# Designing a Minibinder Against a YbgC/YbaW Family Acyl-CoA Thioester Hydrolase

The target is a YbgC/YbaW family acyl-CoA thioester hydrolase from Pseudomonadota, an enzyme that cleaves acyl-CoA thioesters; the chain shown may be one domain of it.

Target sequence: MDWDYPQPFILPVMPQAGDIDGLNHTNNAVYVRWCEQAGWAHSEGLGLSLDDYRRLDRAMAIRRGDYAYLLPTVEGEALSLATWLVGGDGKLTMERRFQLVRDSDGATVLRGRWELVCIEIGSGRPRRMPAAFLDTYMPVVVAAPTA

The site combines several surfaces. A mostly hydrophobic strand, Phe9 to Val13, runs beside the N-terminal residues Met1, Asp2 and Trp3. Helical residues, including Gln37, Ala41 and Glu44, form another part. Acidic side chains stand at Asp2, Glu44, Asp52 and Asp103.

The binder is a 94-residue minibinder.

Starting binder sequence: DPGRVYRYEVDGRVDGRRKRVTLALRELARTPRVVRAAARFRYPDDDGRLVTVDGLAAYAPPSPFPGDLDVVVMRDNSVLVTARARPLSDSARR

Predicted complex (target, then binder):
Amino acid sequence: MDWDYPQPFILPVMPQAGDIDGLNHTNNAVYVRWCEQAGWAHSEGLGLSLDDYRRLDRAMAIRRGDYAYLLPTVEGEALSLATWLVGGDGKLTMERRFQLVRDSDGATVLRGRWELVCIEIGSGRPRRMPAAFLDTYMPVVVAAPTA
Amino acid sequence: DPGRVYRYEVDGRVDGRRKRVTLALRELARTPRVVRAAARFRYPDDDGRLVTVDGLAAYAPPSPFPGDLDVVVMRDNSVLVTARARPLSDSARR
């Protein structure tokens, strides 16, 4: 078993020519962009839209992001980016994890972690998650890595 | 199985909007961690015209297979559709 947690949401990604830095590796900022894309796609797949965020005036904002860059990647590599919600206090905060795997050899090339906090979009202040967020996210929180 | 086509009818999101989507997945490659599939999805646009879009999907192999999927369809590193999908009960015939 190669995924850190069960039941990943998977985003297929591939470094493009414009993603490559002067050392012929994928620029580190690209991985962050993919993680953000995966987080948005996961939420959208669970049923939350931009219209819902605007109507509720709430979003889950990244308070802290941590990334471990384990192996470089190059243009044209097929990669699988997994993400999970792995924790939440049922009120204000959630934790999201990421694992990026190179399809050719199964190597983990990046791990990421977000501390998320629910904010009021208009003010940027922390605000309790509305019922819509709790009903959407809490059922899909994975408890722990499988043995 | 490579070459098999699995068909779904689901409420998905296309460009952030909820749409009834038909989705066909043809497996291209499989590892214990991930299935990669050619994806074709169809939906009516705002004018009622049927739109057909092709892309790439990746997902964890469901257990049992075929089973429910959380799927995203991509093209050129852009998300085209996201869906939570159940297999159609008569997908092998259809």

In the starting model, the binder's Val72 and Met74 cover the target's hydrophobic strand, while its Arg13, Arg33 and Arg36 lie near acidic or polar regions. Structures and binding outcomes alike are computed here, with every verdict resting on a predicted interface and none on a laboratory measurement. Each mutant is made from the current lead, the best design so far, and is compared with it.

## Arg13→Lys

With Arg13→Lys, predicted binding holds steady, and the current lead stays as it is. In strand 1, Arg13 packs against the target's Glu44 and Ser49, forms a salt bridge with Asp52 and hydrogen-bonds to the backbone of Gly47. Lys13 keeps only the Gly47 bond. Elsewhere, the binder's Arg36 gains a hydrogen bond to the backbone of the target's Leu79. The lost contacts apparently contribute little to the prediction.

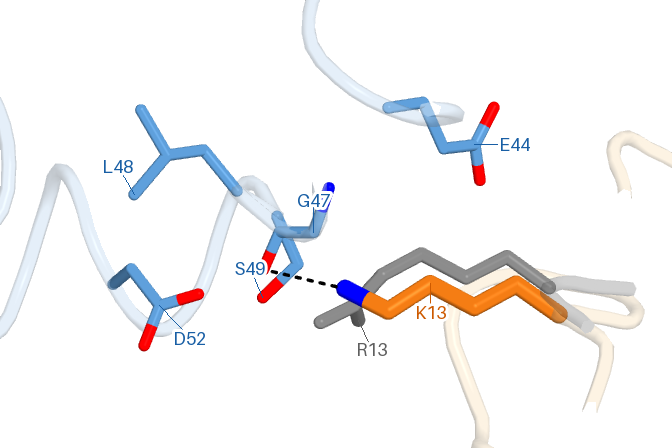
Arg13→Lys beside the target's Glu44, Gly47, Ser49 and Asp52, with the old side chain in gray, the new one in orange and the target's residues in blue. Each close-up shows one of several predicted models, with close polar atoms joined by dashes; the text follows the consensus of the predictions, so the two can differ.

## Arg36→Asp

The predicted outlook for Arg36→Asp is negative: the mutant ranks worse than the current lead and is set aside. Arg36, in strand 3, forms a salt bridge with the target's Asp103. The model cannot place Asp36 with confidence. A likely reason for the loss is charge, since the edit puts a negative side chain where a positive one faces an acidic residue.

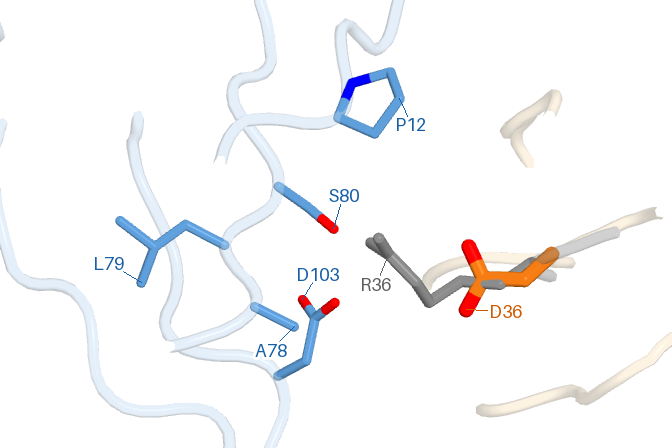
Arg36→Asp near the target's Leu79, Ser80 and Asp103.

## Val79→Pro

Under the Val79→Pro variant, interaction with the target is predicted to be favoured, and this mutant becomes the current lead. Position 79, in strand 6, packs against the target's Gln37 both before and after the edit, so its own contacts do not explain the gain. Elsewhere, the side chains of Arg33 and Arg36 gain hydrogen bonds to the backbones of the target's Gly106 and Leu79, respectively. These may contribute, but the link is uncertain.

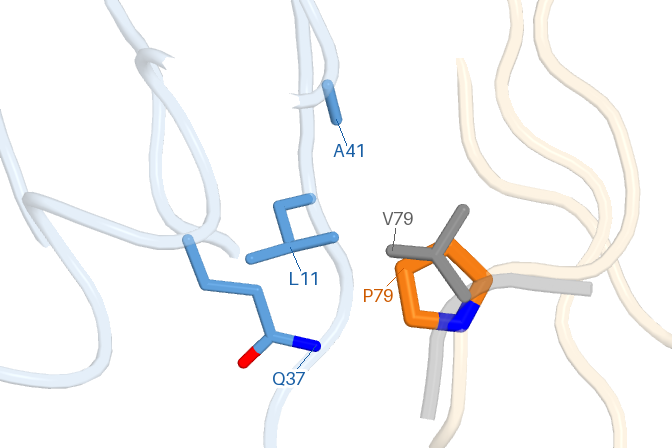
Val79→Pro with the target's Leu11, Gln37 and Ala41.

## Arg33→Tyr

Binding is evaluated for Arg33→Tyr, which is predicted to hurt it; the current lead stands. In its loop, Arg33 packs against the target's Met1, Asp2, Trp3 and Val101. Its side chain hydrogen-bonds to the backbones of Met1 and Gly106, and its own backbone bonds to Trp3. Tyr33 keeps much of this and adds a bond to the backbone of Asp103, but loses the Asp2 packing and the Met1 bond. Losing a positive charge near acidic Asp2 may be the cost.

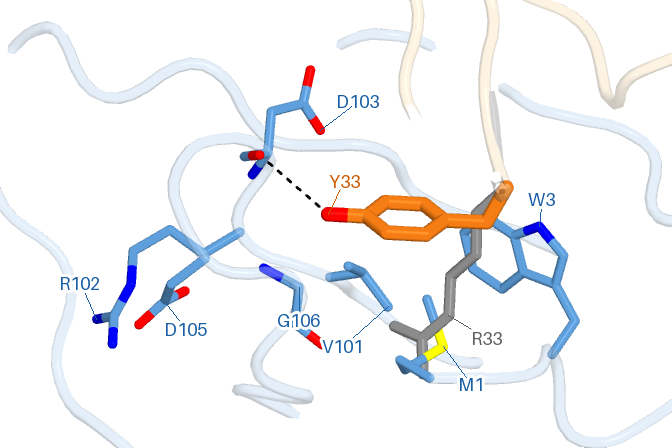
Arg33→Tyr among the target's Met1, Trp3, Val101, Asp103 and Gly106.

## Asp45→Ala with Asp70→Pro

With Asp45→Ala and Asp70→Pro together, predicted binding improves, and both edits are carried forward. Position 45, in strand 3, has no steady target contact before or after. Position 70, in a loop, changes more: Asp70 only grazes the target's Phe9, whereas Pro70 packs against Phe9, His42, Gly45 and Leu46. Proline's uncharged side chain plausibly suits the hydrophobic Phe9 and Leu46 better. Still, the edits are tested only as a pair, so neither can claim the gain.

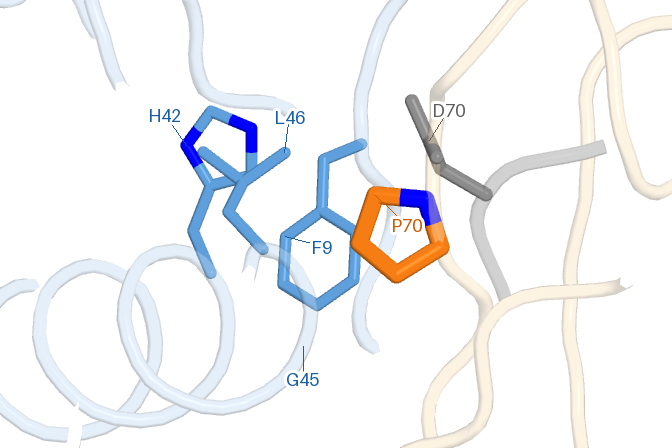
Asp70→Pro beside the target's Phe9, His42, Gly45 and Leu46.

## Gly12→Ala

The predicted outlook for Gly12→Ala is neutral, so the current lead is kept. Neither residue makes steady contact with the target from this strand 1 position. Two contacts elsewhere disappear, Arg33 with the target's Val101 and Asn77 with its Trp34, yet the ranking hardly moves. One added methyl group appears to be tolerated here.

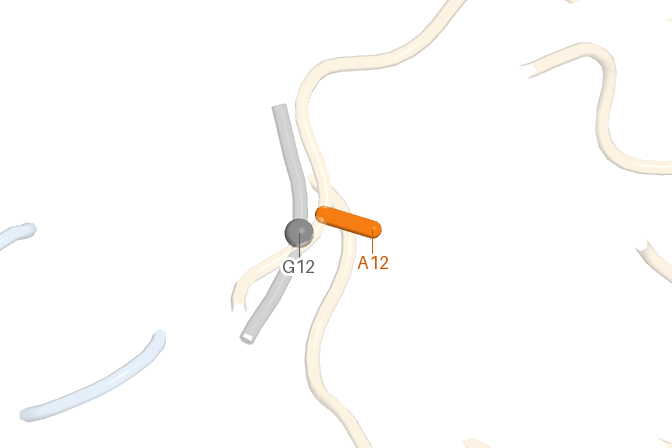
Gly12→Ala, with no target residue close enough to be drawn.

## Ala60→Ile

Under the Ala60→Ile variant, interaction with the target is predicted to be strongly disfavoured, and the edit is dropped. Ala60 sits in a loop and packs against the target's Pro8. The larger Ile60 has no reliable placement in the model. Its bulk may be too much for a spot that accepts a small alanine.

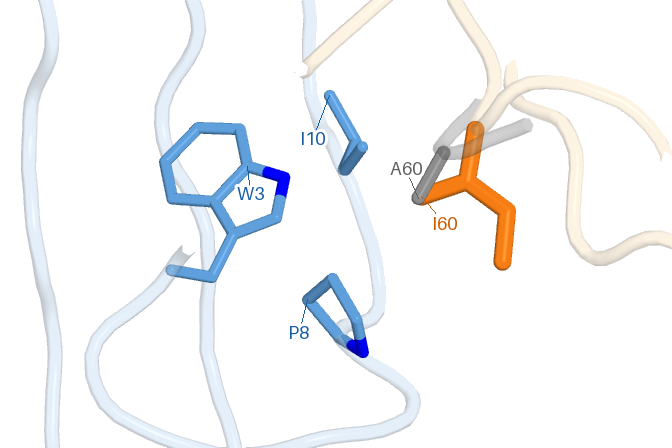
Ala60→Ile near the target's Trp3, Pro8 and Ile10.

## Arg36→Glu

Binding is evaluated for Arg36→Glu, which is predicted to hurt it badly; the current lead remains. Arg36 now hydrogen-bonds to the target's Ser80 as well as forming the salt bridge with Asp103. Glu36 has no steady contact with the target. New contacts from Arg13 to the target's Ser49 and from Arg33 to its Gly106 do not compensate. As with aspartate at this position, a negative charge near Asp103 probably repels.

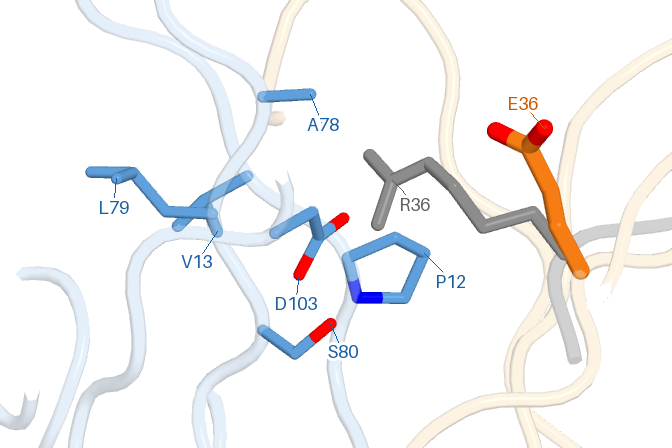
Arg36→Glu near the target's Leu79, Ser80 and Asp103.

## Arg33→Ile with Ala57→Leu

With Arg33→Ile and Ala57→Leu together, predicted binding weakens sharply, and neither edit is kept. Ile33 still packs against the target's Met1, Trp3 and Val101 and keeps its backbone bond to Trp3. It loses the side-chain hydrogen bonds to the backbones of Met1 and Gly106, which isoleucine cannot make. Position 57, in strand 4, only grazes the target's Pro12 in either form. Contacts from the binder's Leu56, Leu69 and Asn77 also vanish. The shares of the two edits cannot be separated.

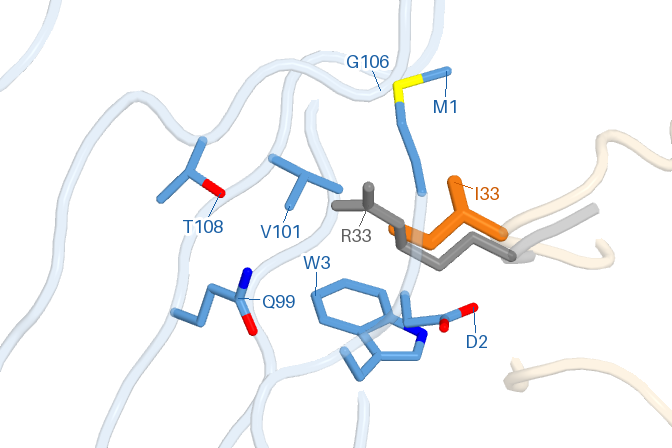
Arg33→Ile around the target's Met1, Trp3, Val101 and Gly106.

## Val72→Met

The predicted outlook for Val72→Met is strongly negative, and the current lead is unchanged. Val72, in strand 5, packs against the target's Phe9 and Leu11. Met72 keeps both and adds Ala41, so local contact actually grows. Meanwhile, Pro70 loses His42, and Asn77 loses both its packing on Trp34 and its backbone hydrogen bond to Gln37. The longer side chain may disturb these neighbours.

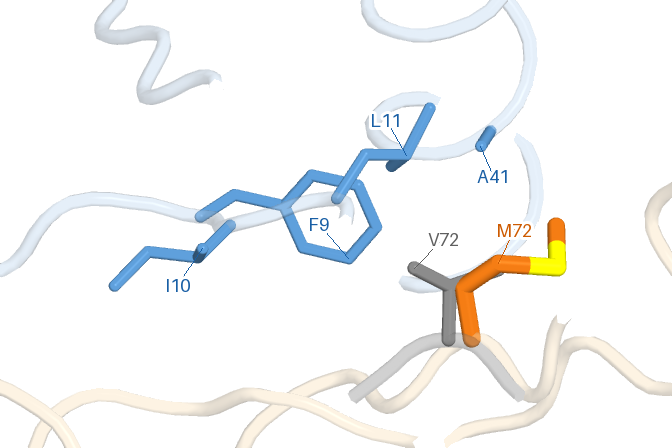
Val72→Met against the target's Phe9, Leu11 and Ala41.

## Val21→Gly

Under the Val21→Gly variant, interaction with the target is predicted to be favoured, and the edit joins the current lead. Position 21, in strand 2, has no steady target contact in either form. Elsewhere, Val34 gains packing on the target's Trp3, and Thr82 gains packing and a hydrogen bond at Glu44. Against that, Leu69 loses Gln7, Pro70 loses His42, and Thr82 loses its bond to the backbone of Gly45. This mixed exchange does not clearly explain the improvement.

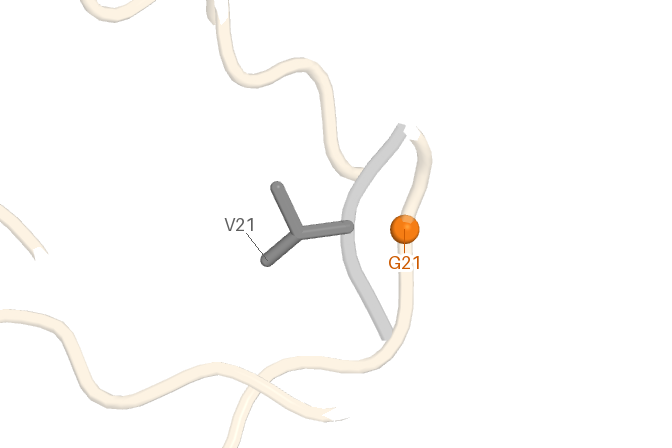
Val21→Gly, with no target residue close enough to be drawn.

## Arg36→Tyr

Binding is evaluated for Arg36→Tyr, which is predicted to hurt it, so arginine stays. Tyr36 hydrogen-bonds to the target's Ser80 and Asp103 and packs against Asp103, so contact is not lost. The salt bridge is, because tyrosine carries no positive charge, and that may be the penalty. Arg33 also loses its packing on Asp2, and Asn77 its contacts with Val13 and the backbone of Met14.

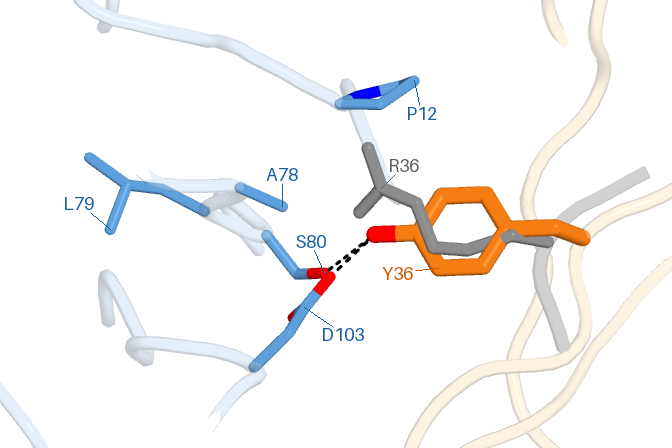
Arg36→Tyr with the target's Leu79, Ser80 and Asp103.

## Arg84→Glu

With Arg84→Glu, predicted binding holds steady, and the current lead is retained. Arg84, in strand 6, makes only slight contact with the target's Gly45 and Leu46; Glu84 packs against Gly45. Leu69 regains Gln7 while Thr82 loses Ala41. Even a reversal of charge seems to matter little at this lightly engaged position.

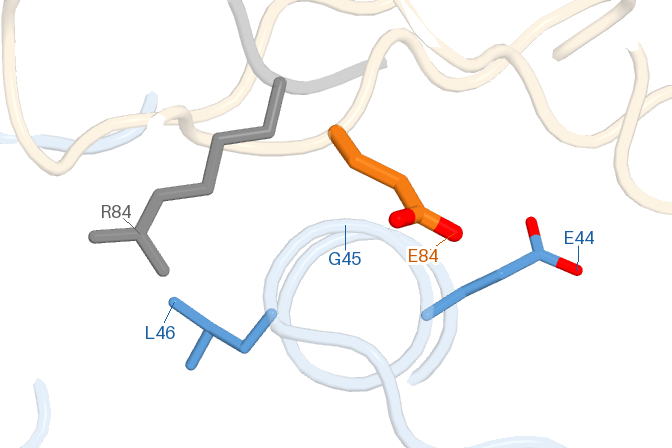
Arg84→Glu near the target's Glu44, Gly45 and Leu46.

## Arg13→Lys with Tyr59→Phe

The predicted outlook for Arg13→Lys and Tyr59→Phe together is neutral, and neither edit is adopted. In the current lead, Arg13 packs against the target's Glu44 and Ser49. Lys13 keeps the Glu44 packing and hydrogen-bonds to Ser49. Position 59, in strand 4, touches the target's Ile10 only faintly, with or without tyrosine's hydroxyl. The small contact changes fit the flat result.

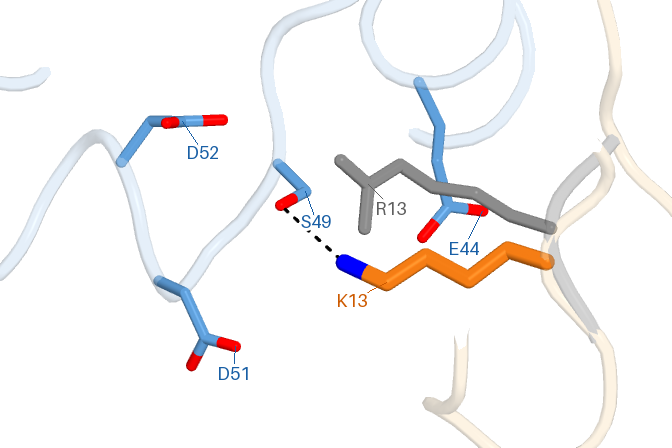
Arg13→Lys beside the target's Glu44, Ser49 and Asp52.

## Arg33→Ala with Val72→Ile

Under the combined Arg33→Ala and Val72→Ile variant, interaction with the target is predicted to be disfavoured, and both edits are discarded. Ala33 retains packing on the target's Met1 and Trp3 and the backbone bond to Trp3, but loses Asp2, Val101 and the bond to the backbone of Gly106. Ile72 keeps Val72's contacts with Phe9 and Leu11. Asn77 again loses its backbone bond to Gln37. Alanine's short, uncharged side chain may account for part of the loss, though the pair leaves this unsettled.

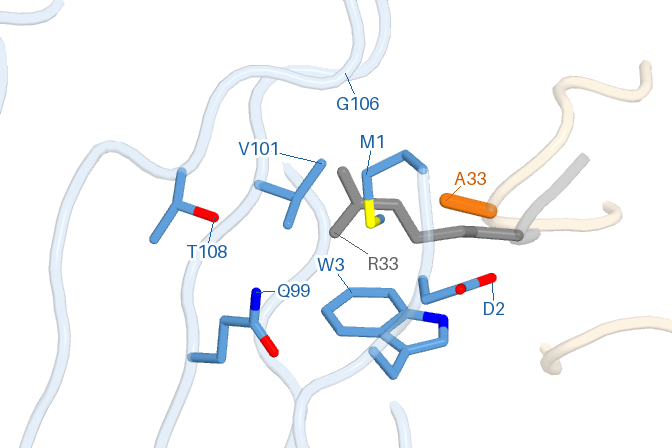
Arg33→Ala among the target's Met1, Asp2, Trp3, Val101 and Gly106.

## Arg13→Ile

Binding is evaluated for Arg13→Ile, which is predicted neither to help nor to hurt it; the current lead stands. Ile13 keeps the packing on the target's Glu44 but loses Ser49. Arg18 gains a hydrogen bond to the backbone of Gly47, while Thr82 loses its bond to Glu44. Since lysine and isoleucine both leave the ranking level, position 13 seems not to depend on a positive charge.

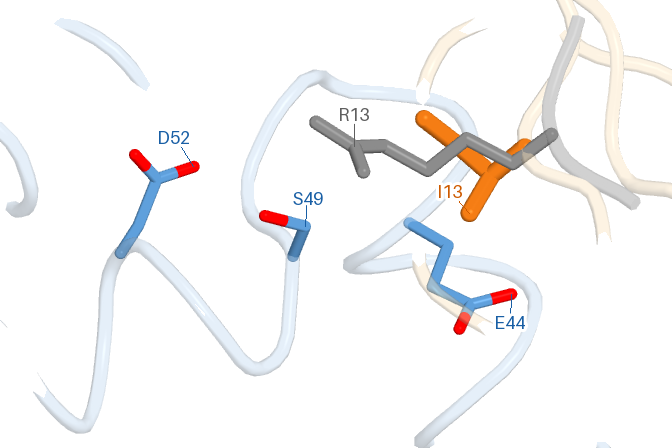
Arg13→Ile near the target's Glu44, Ser49 and Asp52.

## The resulting design

The best design overall is the mutant completed by Val21→Gly, which also carries Val79→Pro, Asp45→Ala and Asp70→Pro. It is predicted to bind far better than the starting design, and its modelled interface is confident.

Final binder sequence: DPGRVYRYEVDGRVDGRRKRGTLALRELARTPRVVRAAARFRYPADDGRLVTVDGLAAYAPPSPFPGDLPVVVMRDNSPLVTARARPLSDSARR

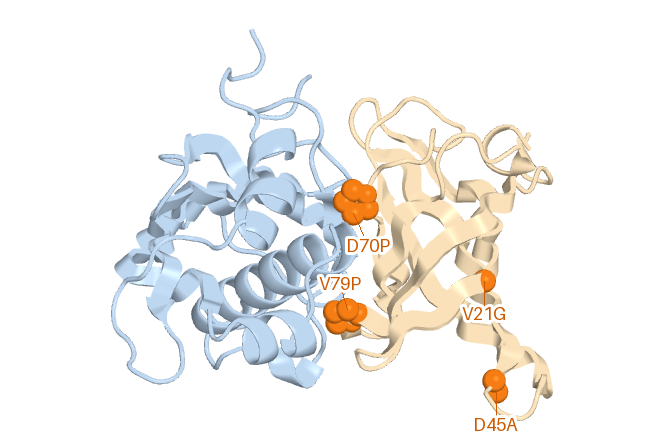
The whole final complex, with the target in pale blue, the binder in pale orange and the side chains that differ from the start as orange spheres.

## What this target wants from a binder

The predictions favor a positively charged arginine at position 36, facing the target's Asp103 and Ser80. Aspartate, glutamate and tyrosine all rank worse there, so acidic side chains are best avoided, and polar contact alone does not seem to be enough.

They also favor arginine at position 33, where a long, charged side chain can reach the N-terminal residues and the backbone of Gly106. Tyrosine alone ranks worse; isoleucine and alanine do too, but each comes with a second edit.

Against the hydrophobic strand, the predictions favor fitted rather than maximal bulk. Valine at 72 outranks methionine, while isoleucine is tested only alongside the loss of Arg33. Alanine at 60 outranks isoleucine beside Pro8. Proline at 70 gives broad contact around Phe9 and Leu46, though its benefit is not isolated from the change at 45.

Positions 13 and 84 tolerate substitution with little predicted effect, despite touching the target. Conversely, Val21→Gly and Val79→Pro improve the prediction without better contacts of their own. Counting contacts at the edited residue is therefore an incomplete guide: the rest of the interface needs checking too, and some gains remain unexplained.